Engineer: A tryptophan sits on a helix near the target's N terminus, in a site that also takes in a second helix and a short strand. The protein is Golgi-associated plant pathogenesis-related protein 1-like, from Ptychodera flava.

The target sequence is: MSSLTIHNWMQQYSTANGQCPVPSQSKLGEDATSFDSQMLEAHNYFRCLHGSPSMTTTAEMKTRATTAVGNSAVTGSLQYTFRGQNLAMISMPIADATGFGLTKLWYNEIKEYNYDDFTHSAGHFTQVVWSASVNLGCAHAEDINGNTQVTCVYDPPGNIATVEAHQENVKRPI

The starting nanobody is: QVQLVESGGGLVQPGRSLRLSCAASGYSIRILDMAWYRQAPGKQRELVASIFDDGITDYADSVKGRFTISRDNGKNTVYLQMNSLKPEDTAVYYCNVPDLGYWGQGTQVTVSS

A model of the two together, with the target as the first chain:
């Protein structure tokens, strides 16, 4: 029975053991923890692994995320509305997703990241851990095709396109 | 827009082996957790094996030691090697991306003497 439970992927990034609170990995439809809380907890977990400060949410950031996800929902495609967004489209109801799984999808671009260069395709990862970003808002909506659109908006936006900004804001795991 | 296409199913005798393939397109499986499920007639779909993005694998107790999940990121393909097949393994086998909710069409495996 335990063979199909929560995977301990920390062995791949095992430098911040016990200091970073592990977020819920339960499906949103089965968890008392809200979507907003699961997304924030997952972001702050991955940020902690990299020594980035925890973010907070605000009503204004939630409003931005709701606007942005609405734009994606009406087209059924991944569309940016603001600078500093991460987007996903999933083929299941949000109740079957986890905030950890959604955030890990973005974070896993770390496998593509070169810390000595900013010209790369790992922008979802770098935004998740971008140390200067302090506020997060996330939202989801069912789109015109019956898929679930998910977006998070970050303020200040990350991914400033210089090597210096990336080196300052995206540290190796600690 | 992930598409998953399973292949390699068939009719085999007990004790024989089969290898299932799941070819993915529209997304790189390198960054994904991947899974195989199966559904026997009249039964609920059940998880058989998982392979995580870091290469760690996990198996249902009923197949542990007989089945092996693997991936080839260069071919964007996931495999299920099924050894020592039993009649109880008869089912439609589905490939799945758990975090994104995508499913393949399934491939039939029938183990019969």
């Amino acid at each position: 029975m335990s063979s199909l439970t929560i995977h301990n992927w920390m062995q791949q990034y095992s430098t911040a053991n016990g200091q970073c609170p592990v977020p819920s990995q339960s499906k949103l439809g089965e968890d008392a923890t809200s979507f907003d809380s699961q997304m924030l907890e997952a972001h702050n977990y991955f940020r902690c692994l990299h020594g980035s400060p925890s973010m907070t949410t605000t009503a204004e950031m939630k409003t931005r995320a709701t606007t942005a996800v609405g734009n994606s929902a009406v087209t059924g495609s991944l569309q940016y509305t603001f600078r500093g967004q991460n987007l996903a489209m999933i083929s299941m109801p949000i109740a079957d997703a986890t905030g950890f799984g959604l955030t890990k999808l973005w974070y896993n671009e770390i496998k593509e990241y070169n810390y000595d260069d900013f010209t790369h395709s790992a922008g979802h990862f770098t935004q998740v851990v971008w140390s200067a970003s302090v506020n997060l808002g996330c939202a989801h909506a069912e789109d015109i095709n019956g898929n679930t659109q998910v977006t998070c908006v970050y303020d200040p936006p990350g991914n400033i396109a210089t090597v210096e900004a990336h080196q300052e804001n995206v540290k190796r795991p600690i | 827009q992930v598409q998953l296409v399973e292949s390699g199913g068939g009719l085999v005798q007990p004790g024989r082996s089969l290898r299932l393939s799941c070819a993915a397109s529209g997304y790189s499986i390198r960054i994904l957790d991947m899974a195989w499920y199966r559904q026997a007639p009249g039964k609920q779909r059940e998880l058989v094996a998982s392979i995580f993005d870091d290469g760690i694998t996990d198996y249902a107790d009923s197949v542990k030691g007989r089945f092996t999940i693997s991936r080839d990121n260069g071919k964007n393909t996931v495999y299920l090697q099924m050894n020592s097949l039993k009649p109880e393994d008869t089912a439609v086998y589905y490939c799945n991306v758990p975090d994104l909710g995508y499913w393949g069409q399934g491939t039939q495996v029938t183990v019969s003497s």

How do they meet?

Analyst: Every structure and outcome here is a computed estimate, and none is a measurement. With each chain numbered sequentially rather than by an antibody scheme, CDR1 lies against target K104, N108 and K111 on the second helix. CDR2 spans both helices, and CDR3 reaches the strand around target S91.

Engineer: The first candidate makes G101R and Y102P in CDR3. What happens?

Analyst: It underperforms the start in silico by a wide margin. Binder G101 grazes target S91 and M92, and Y102 rests on S91, but the mutant cannot be placed reliably. Arginine adds bulk and proline restricts the backbone, so either could distort the loop.

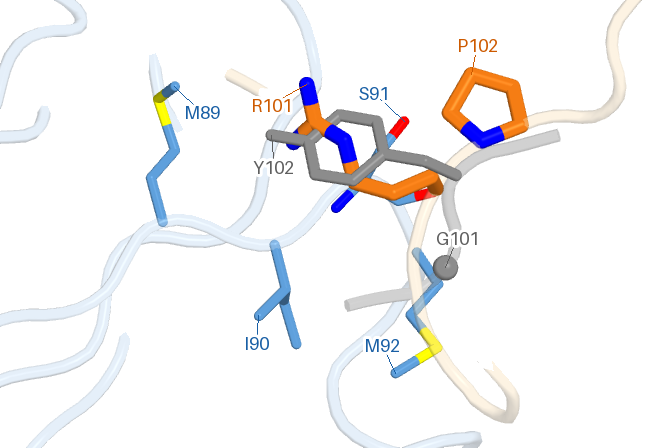
G101R and Y102P are overlaid on the earlier pose near target S91 and M92, with old side chains gray, new ones orange and target residues blue. Each close-up shows one of several predicted models, with close polar atoms joined by dashes; only those that persist from model to model count as bonds in the text.

Engineer: What about R30G in CDR1 with D58N in CDR2?

Analyst: That pair underperforms in silico. In the start, binder R30 hydrogen-bonds to the backbone of target K111, and binder D58 lies against target L4. Glycine removes a side chain and asparagine a charge, but the new pose is uncertain and the effects cannot be separated.

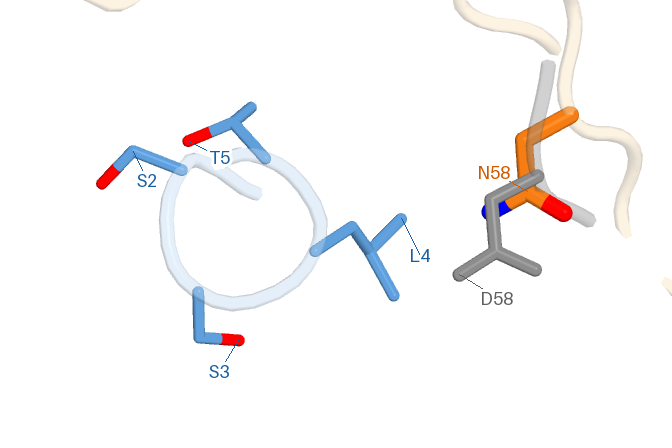
D58N is shown beside target S3, L4 and T5.

Engineer: And L100Y alone, in CDR3?

Analyst: It falls far short, underperforming the start in silico. Binder L100 makes a backbone-to-backbone hydrogen bond with target S91 and leans on target L105. With tyrosine, no dependable pose emerges, so the larger ring may fit poorly in this version of the interface.

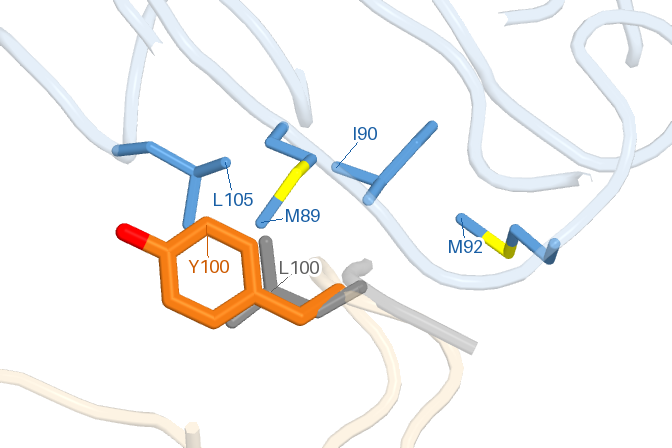
L100Y appears with target M89, I90, M92 and L105.

Engineer: How does Y102S fare?

Analyst: It greatly outperforms the start in silico and becomes the running best. Tyrosine rests against target S91, whereas serine only brushes it. Less contact does not itself explain a gain, though a small polar residue may let CDR3 settle more easily by the strand.

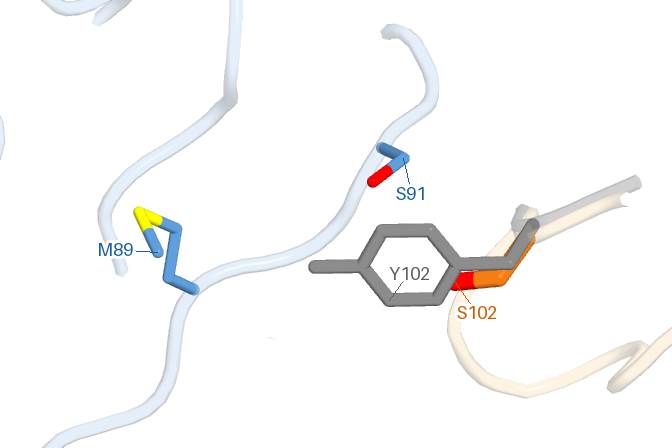
Y102S is shown near target M89 and S91.

Engineer: Suppose that position shrinks further, with S102G?

Analyst: Glycine underperforms serine in silico. The light touch on target S91 goes, and no stable contact replaces it. Smaller is not always better here, perhaps because glycine leaves the loop too flexible.

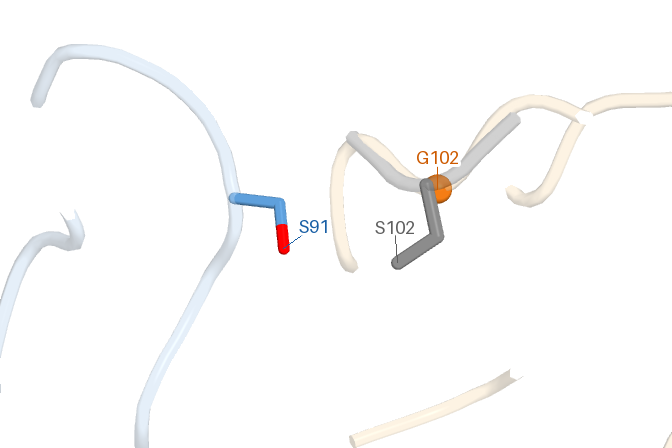
S102G is drawn beside target S91.

Engineer: Keeping S102, what do F52M and D53K do in CDR2?

Analyst: Together they underperform heavily in silico. In the running best, binder F52 contacts target H7 and W9, while binder D53 forms a salt bridge with target K104 and hydrogen bonds with N108 and K111. The mutant has no trustworthy placement. A lysine among target lysines could be repelled, although losing the aromatic ring may matter too.

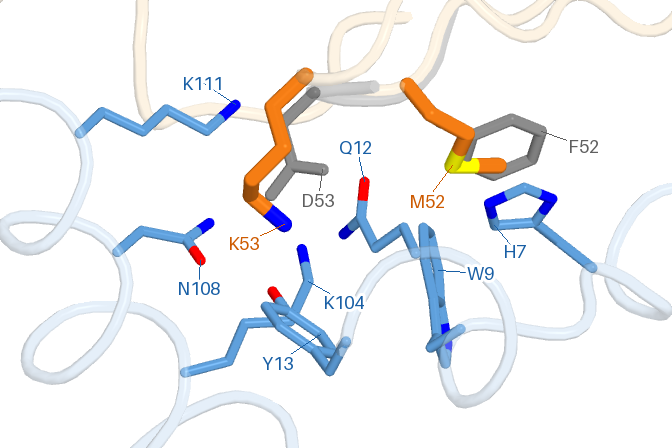
F52M and D53K are overlaid on the earlier pose near target H7, W9, K104 and K111.

Engineer: What comes of P98V in CDR3?

Analyst: It underperforms the running best in silico. Proline and valine both just graze target M92. Binder D33 gains a hydrogen bond to target W9 and binder D58 a contact with target T5, so the contacts do not explain the decline.

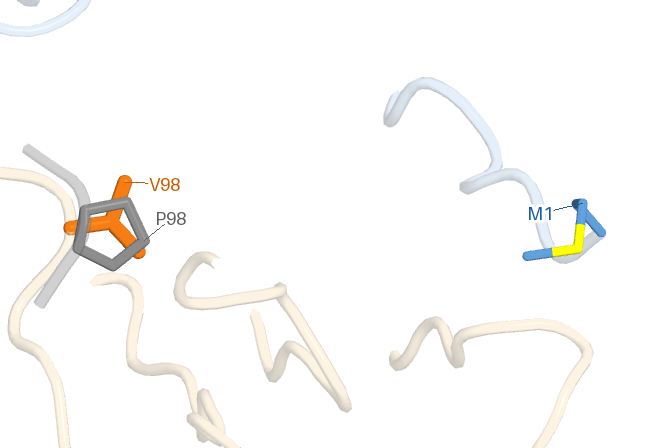
P98V is shown with target M1.

Engineer: Does I31L in CDR1 make a difference?

Analyst: Yes, it underperforms in silico. The backbone hydrogen bond to target N108 survives, but the residue's packing shifts from N108 to target K111, and binder F52 picks up target L4. Isoleucine branches closer to the backbone, which may suit this helix surface better.

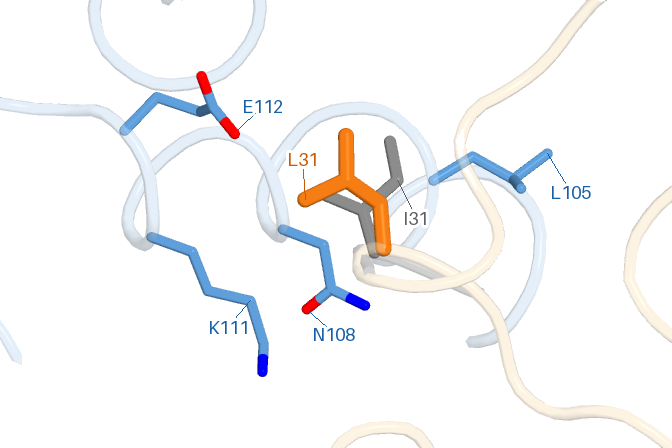
I31L appears with target L105, N108, K111 and E112.

Engineer: What if Y59I in CDR2 is combined with L100Y?

Analyst: In silico, that candidate underperforms by a long way. Binder Y59 only skims target L4 beforehand, while binder L100 engages target S91 and L105. Afterward the pose is unresolved. This resembles L100Y alone, but Y59I could also contribute.

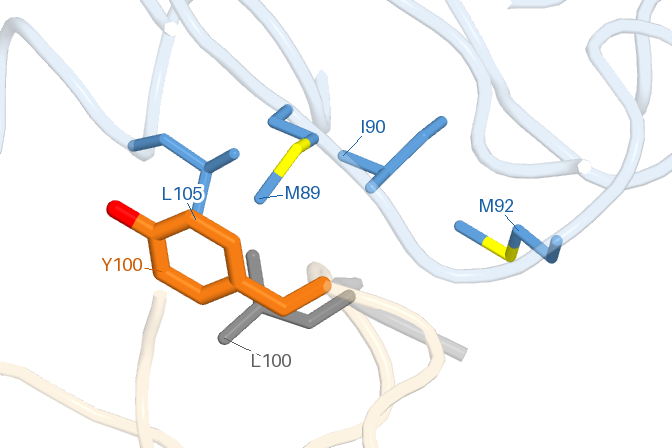
L100Y is drawn among target M89, I90, M92 and L105.

Engineer: And I31S?

Analyst: Serine underperforms sharply in silico. It keeps the backbone hydrogen bond to target N108 but gives up the packing there. Binder R30 gains a salt bridge with target E112, while binder D53 loses its bridge to target K104. Alongside the leucine result, this suggests that both size and shape matter at position 31.

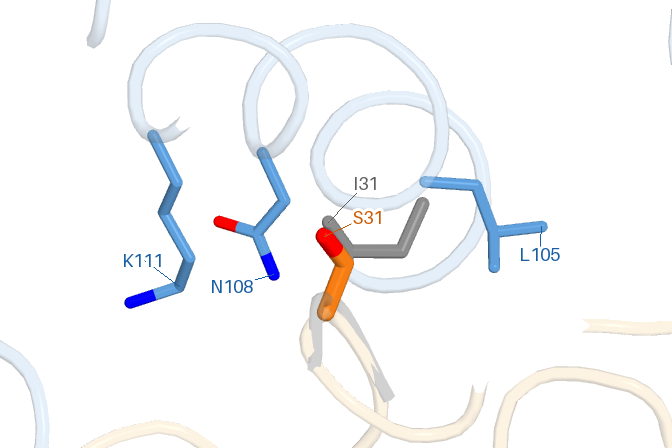
I31S is shown near target L105, N108 and K111.

Engineer: How about P98E?

Analyst: This mutation underperforms in silico. Contact with target M92 stays marginal, binder D58 gains target T5, and binder D99 loses target L105. Since valine also falls behind, proline may be useful mainly for shaping CDR3.

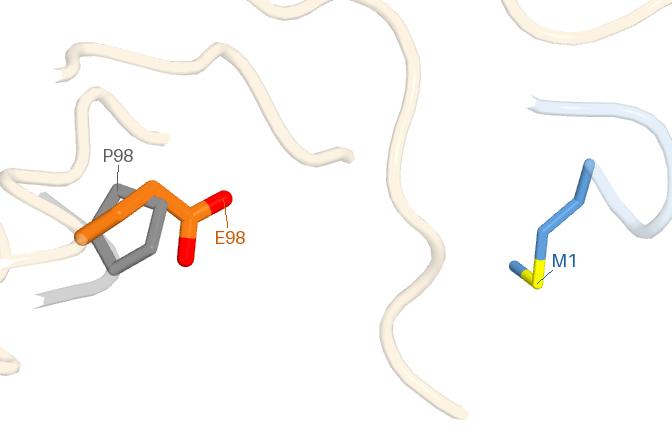
P98E appears with target M1.

Engineer: What happens with D53F and L100Y together?

Analyst: They outperform the running best in silico, and both are carried forward. Binder D53 had a salt bridge to target K104 and hydrogen bonds to N108 and K111. F53 instead nestles against target W9, N108, I110 and K111. Binder Y100 keeps leucine's contacts with target S91 and L105. Binder I31 adds target E109 and E112, while binder R30 approaches the like-charged target K111.

The phenyl ring plausibly suits the tryptophan and neighboring hydrocarbon surfaces. Still, D53F never appears alone, so the gain belongs to the pair, and the effect of Y100 seems to depend on its surroundings.

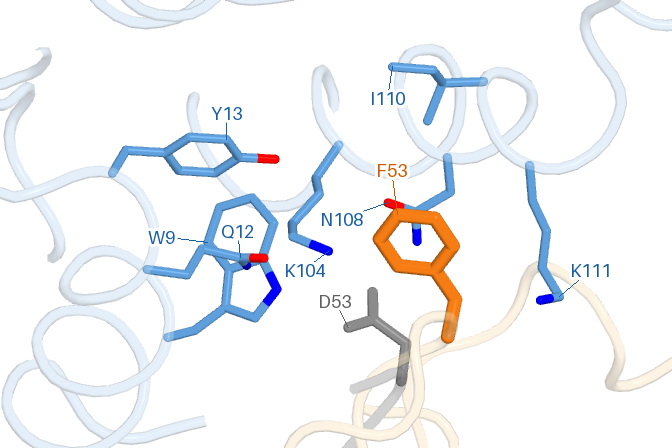
D53F is shown among target W9, K104, N108, I110 and K111.

Engineer: On that design, what does R30Q do?

Analyst: It underperforms severely in silico. Binder R30 lies against target K111 and E112 and forms a salt bridge with E112, whereas glutamine scarcely reaches K111. Binder F52 loses target K104, binder D58 loses target T5, and binder R71 comes close to target K111. Arginine's bridge and packing appear to outweigh the nearby positive charge.

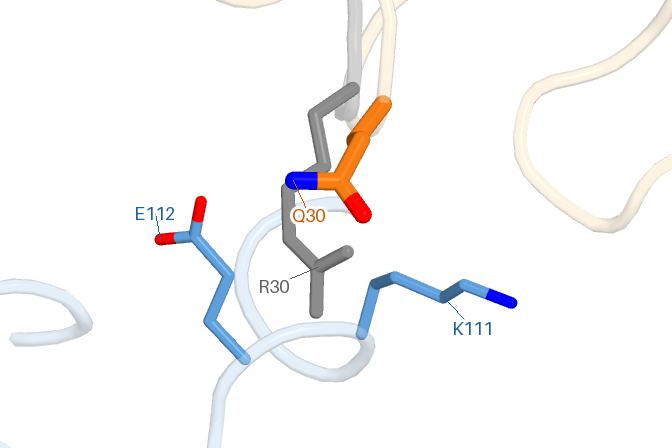
R30Q is drawn beside target K111 and E112.

Engineer: And S50D with F52Y, both in CDR2?

Analyst: The pair underperforms by a large margin in silico. Binder position 50 trades target M1 for S3 and L4, with a hydrogen bond to S3. Binder F52 is surrounded by target M1, T5, I6, W9 and K104, but tyrosine meets L4 and W9. Binder I56 also loses target W9, and binder D58 loses target T5. Added polarity at either position may disturb a snug fit.

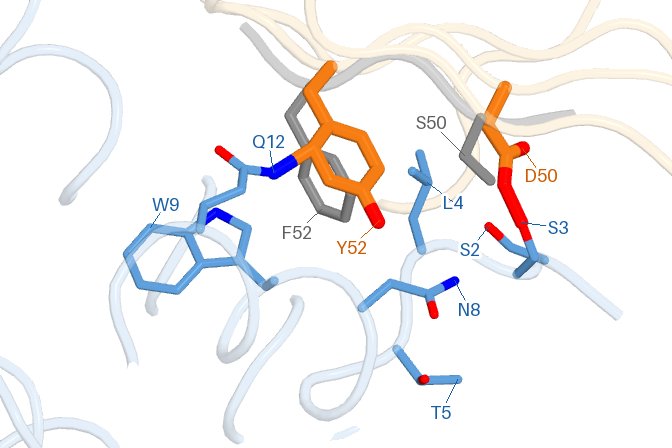
S50D and F52Y appear with target S3, L4, T5 and W9.

Engineer: What does F52Y do by itself?

Analyst: It too greatly underperforms in silico. The ring leaves phenylalanine's partners for target L4 and N8. New contacts form, including a salt bridge from binder D99 to target K104, but hydrogen bonds from binder D33 to target N108 and binder D54 to target W9 disappear. One added hydroxyl is enough, probably because the space around F52 cannot accommodate it.

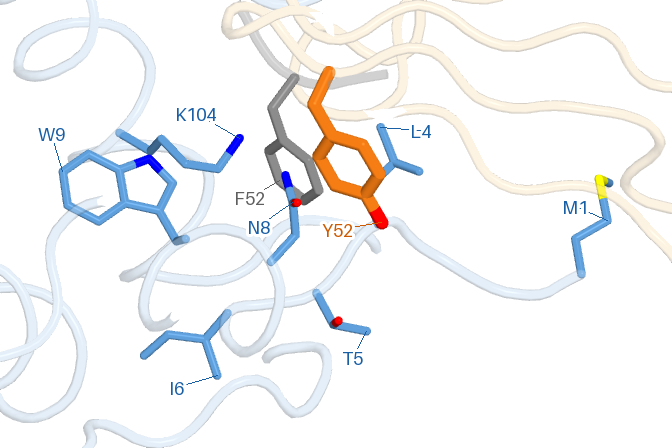
F52Y is shown with target M1, L4, T5, I6, N8, W9 and K104.

Engineer: How do D58T and P98I compare with the running best?

Analyst: They underperform it badly in silico. Binder D58 hydrogen-bonds to target T5 and N8, and binder P98 now rests on target M1. The mutant cannot be positioned with confidence. Lost hydrogen bonds or an altered CDR3 shape could each be responsible.

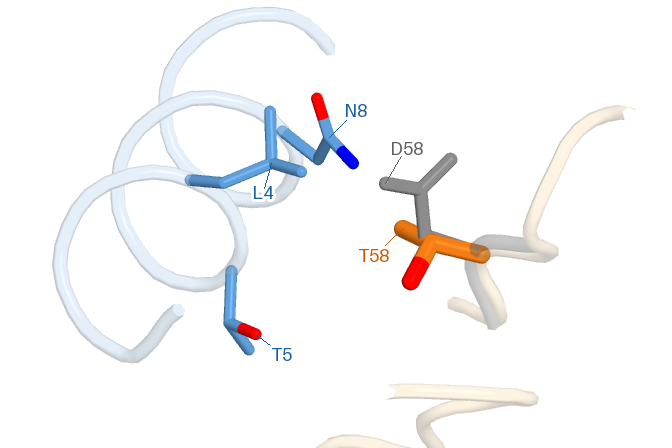
D58T is drawn near target L4, T5 and N8.

Engineer: What about D33W in CDR1 with the reversion F53D?

Analyst: That candidate underperforms steeply in silico, and it adopts a different pose. Binder D33 had a salt bridge to target K104 and a hydrogen bond to N108, whereas tryptophan lies against target I90, M92 and L105. Binder position 53 exchanges its packing around target W9 for a salt bridge with K111. Either lost anchor might account for the shift.

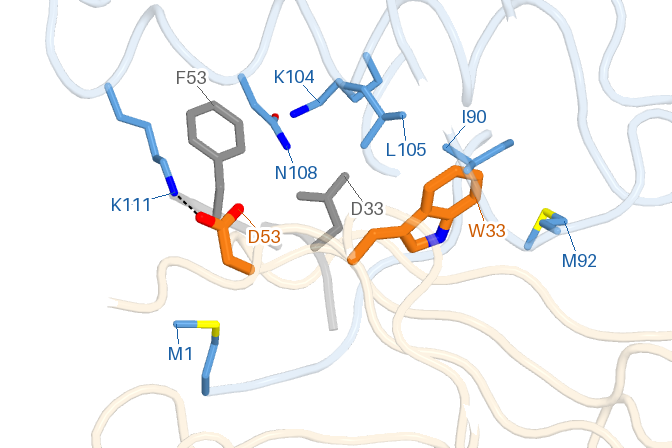
D33W and F53D appear with target I90, M92, K104, L105, N108 and K111.

Engineer: Which design comes out best overall?

Analyst: The one carrying D53F, L100Y and Y102S. It far outperforms the start in silico, and its interface is predicted with confidence.

Its sequence is: QVQLVESGGGLVQPGRSLRLSCAASGYSIRILDMAWYRQAPGKQRELVASIFFDGITDYADSVKGRFTISRDNGKNTVYLQMNSLKPEDTAVYYCNVPDYGSWGQGTQVTVSS

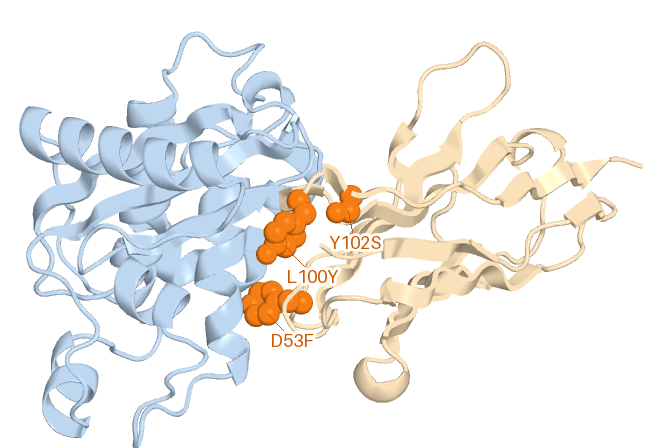
The whole final complex shows the target in pale blue and the binder in pale orange, with side chains that differ from the start as orange spheres.

Engineer: So what does this target want from a binder?

Analyst: The predictions favor nonpolar aromatic rings around target W9, supplied by binder F52 and F53, the latter introduced together with Y100. Around them, they favor matched polar partners: binder D33 for target K104 and N108, binder R30 for target E112, and binder D58 for target T5 and N8. Of those, only R30 is changed in isolation. Isoleucine is preferred at binder position 31, against target N108.

In CDR3, the predictions favor proline at 98, a backbone hydrogen bond from position 100 to target S91, and serine over tyrosine or glycine at 102. They argue against a hydroxyl on the ring at 52, glutamine at 30, leucine or serine at 31, and tyrosine at 100 while position 53 is still aspartate.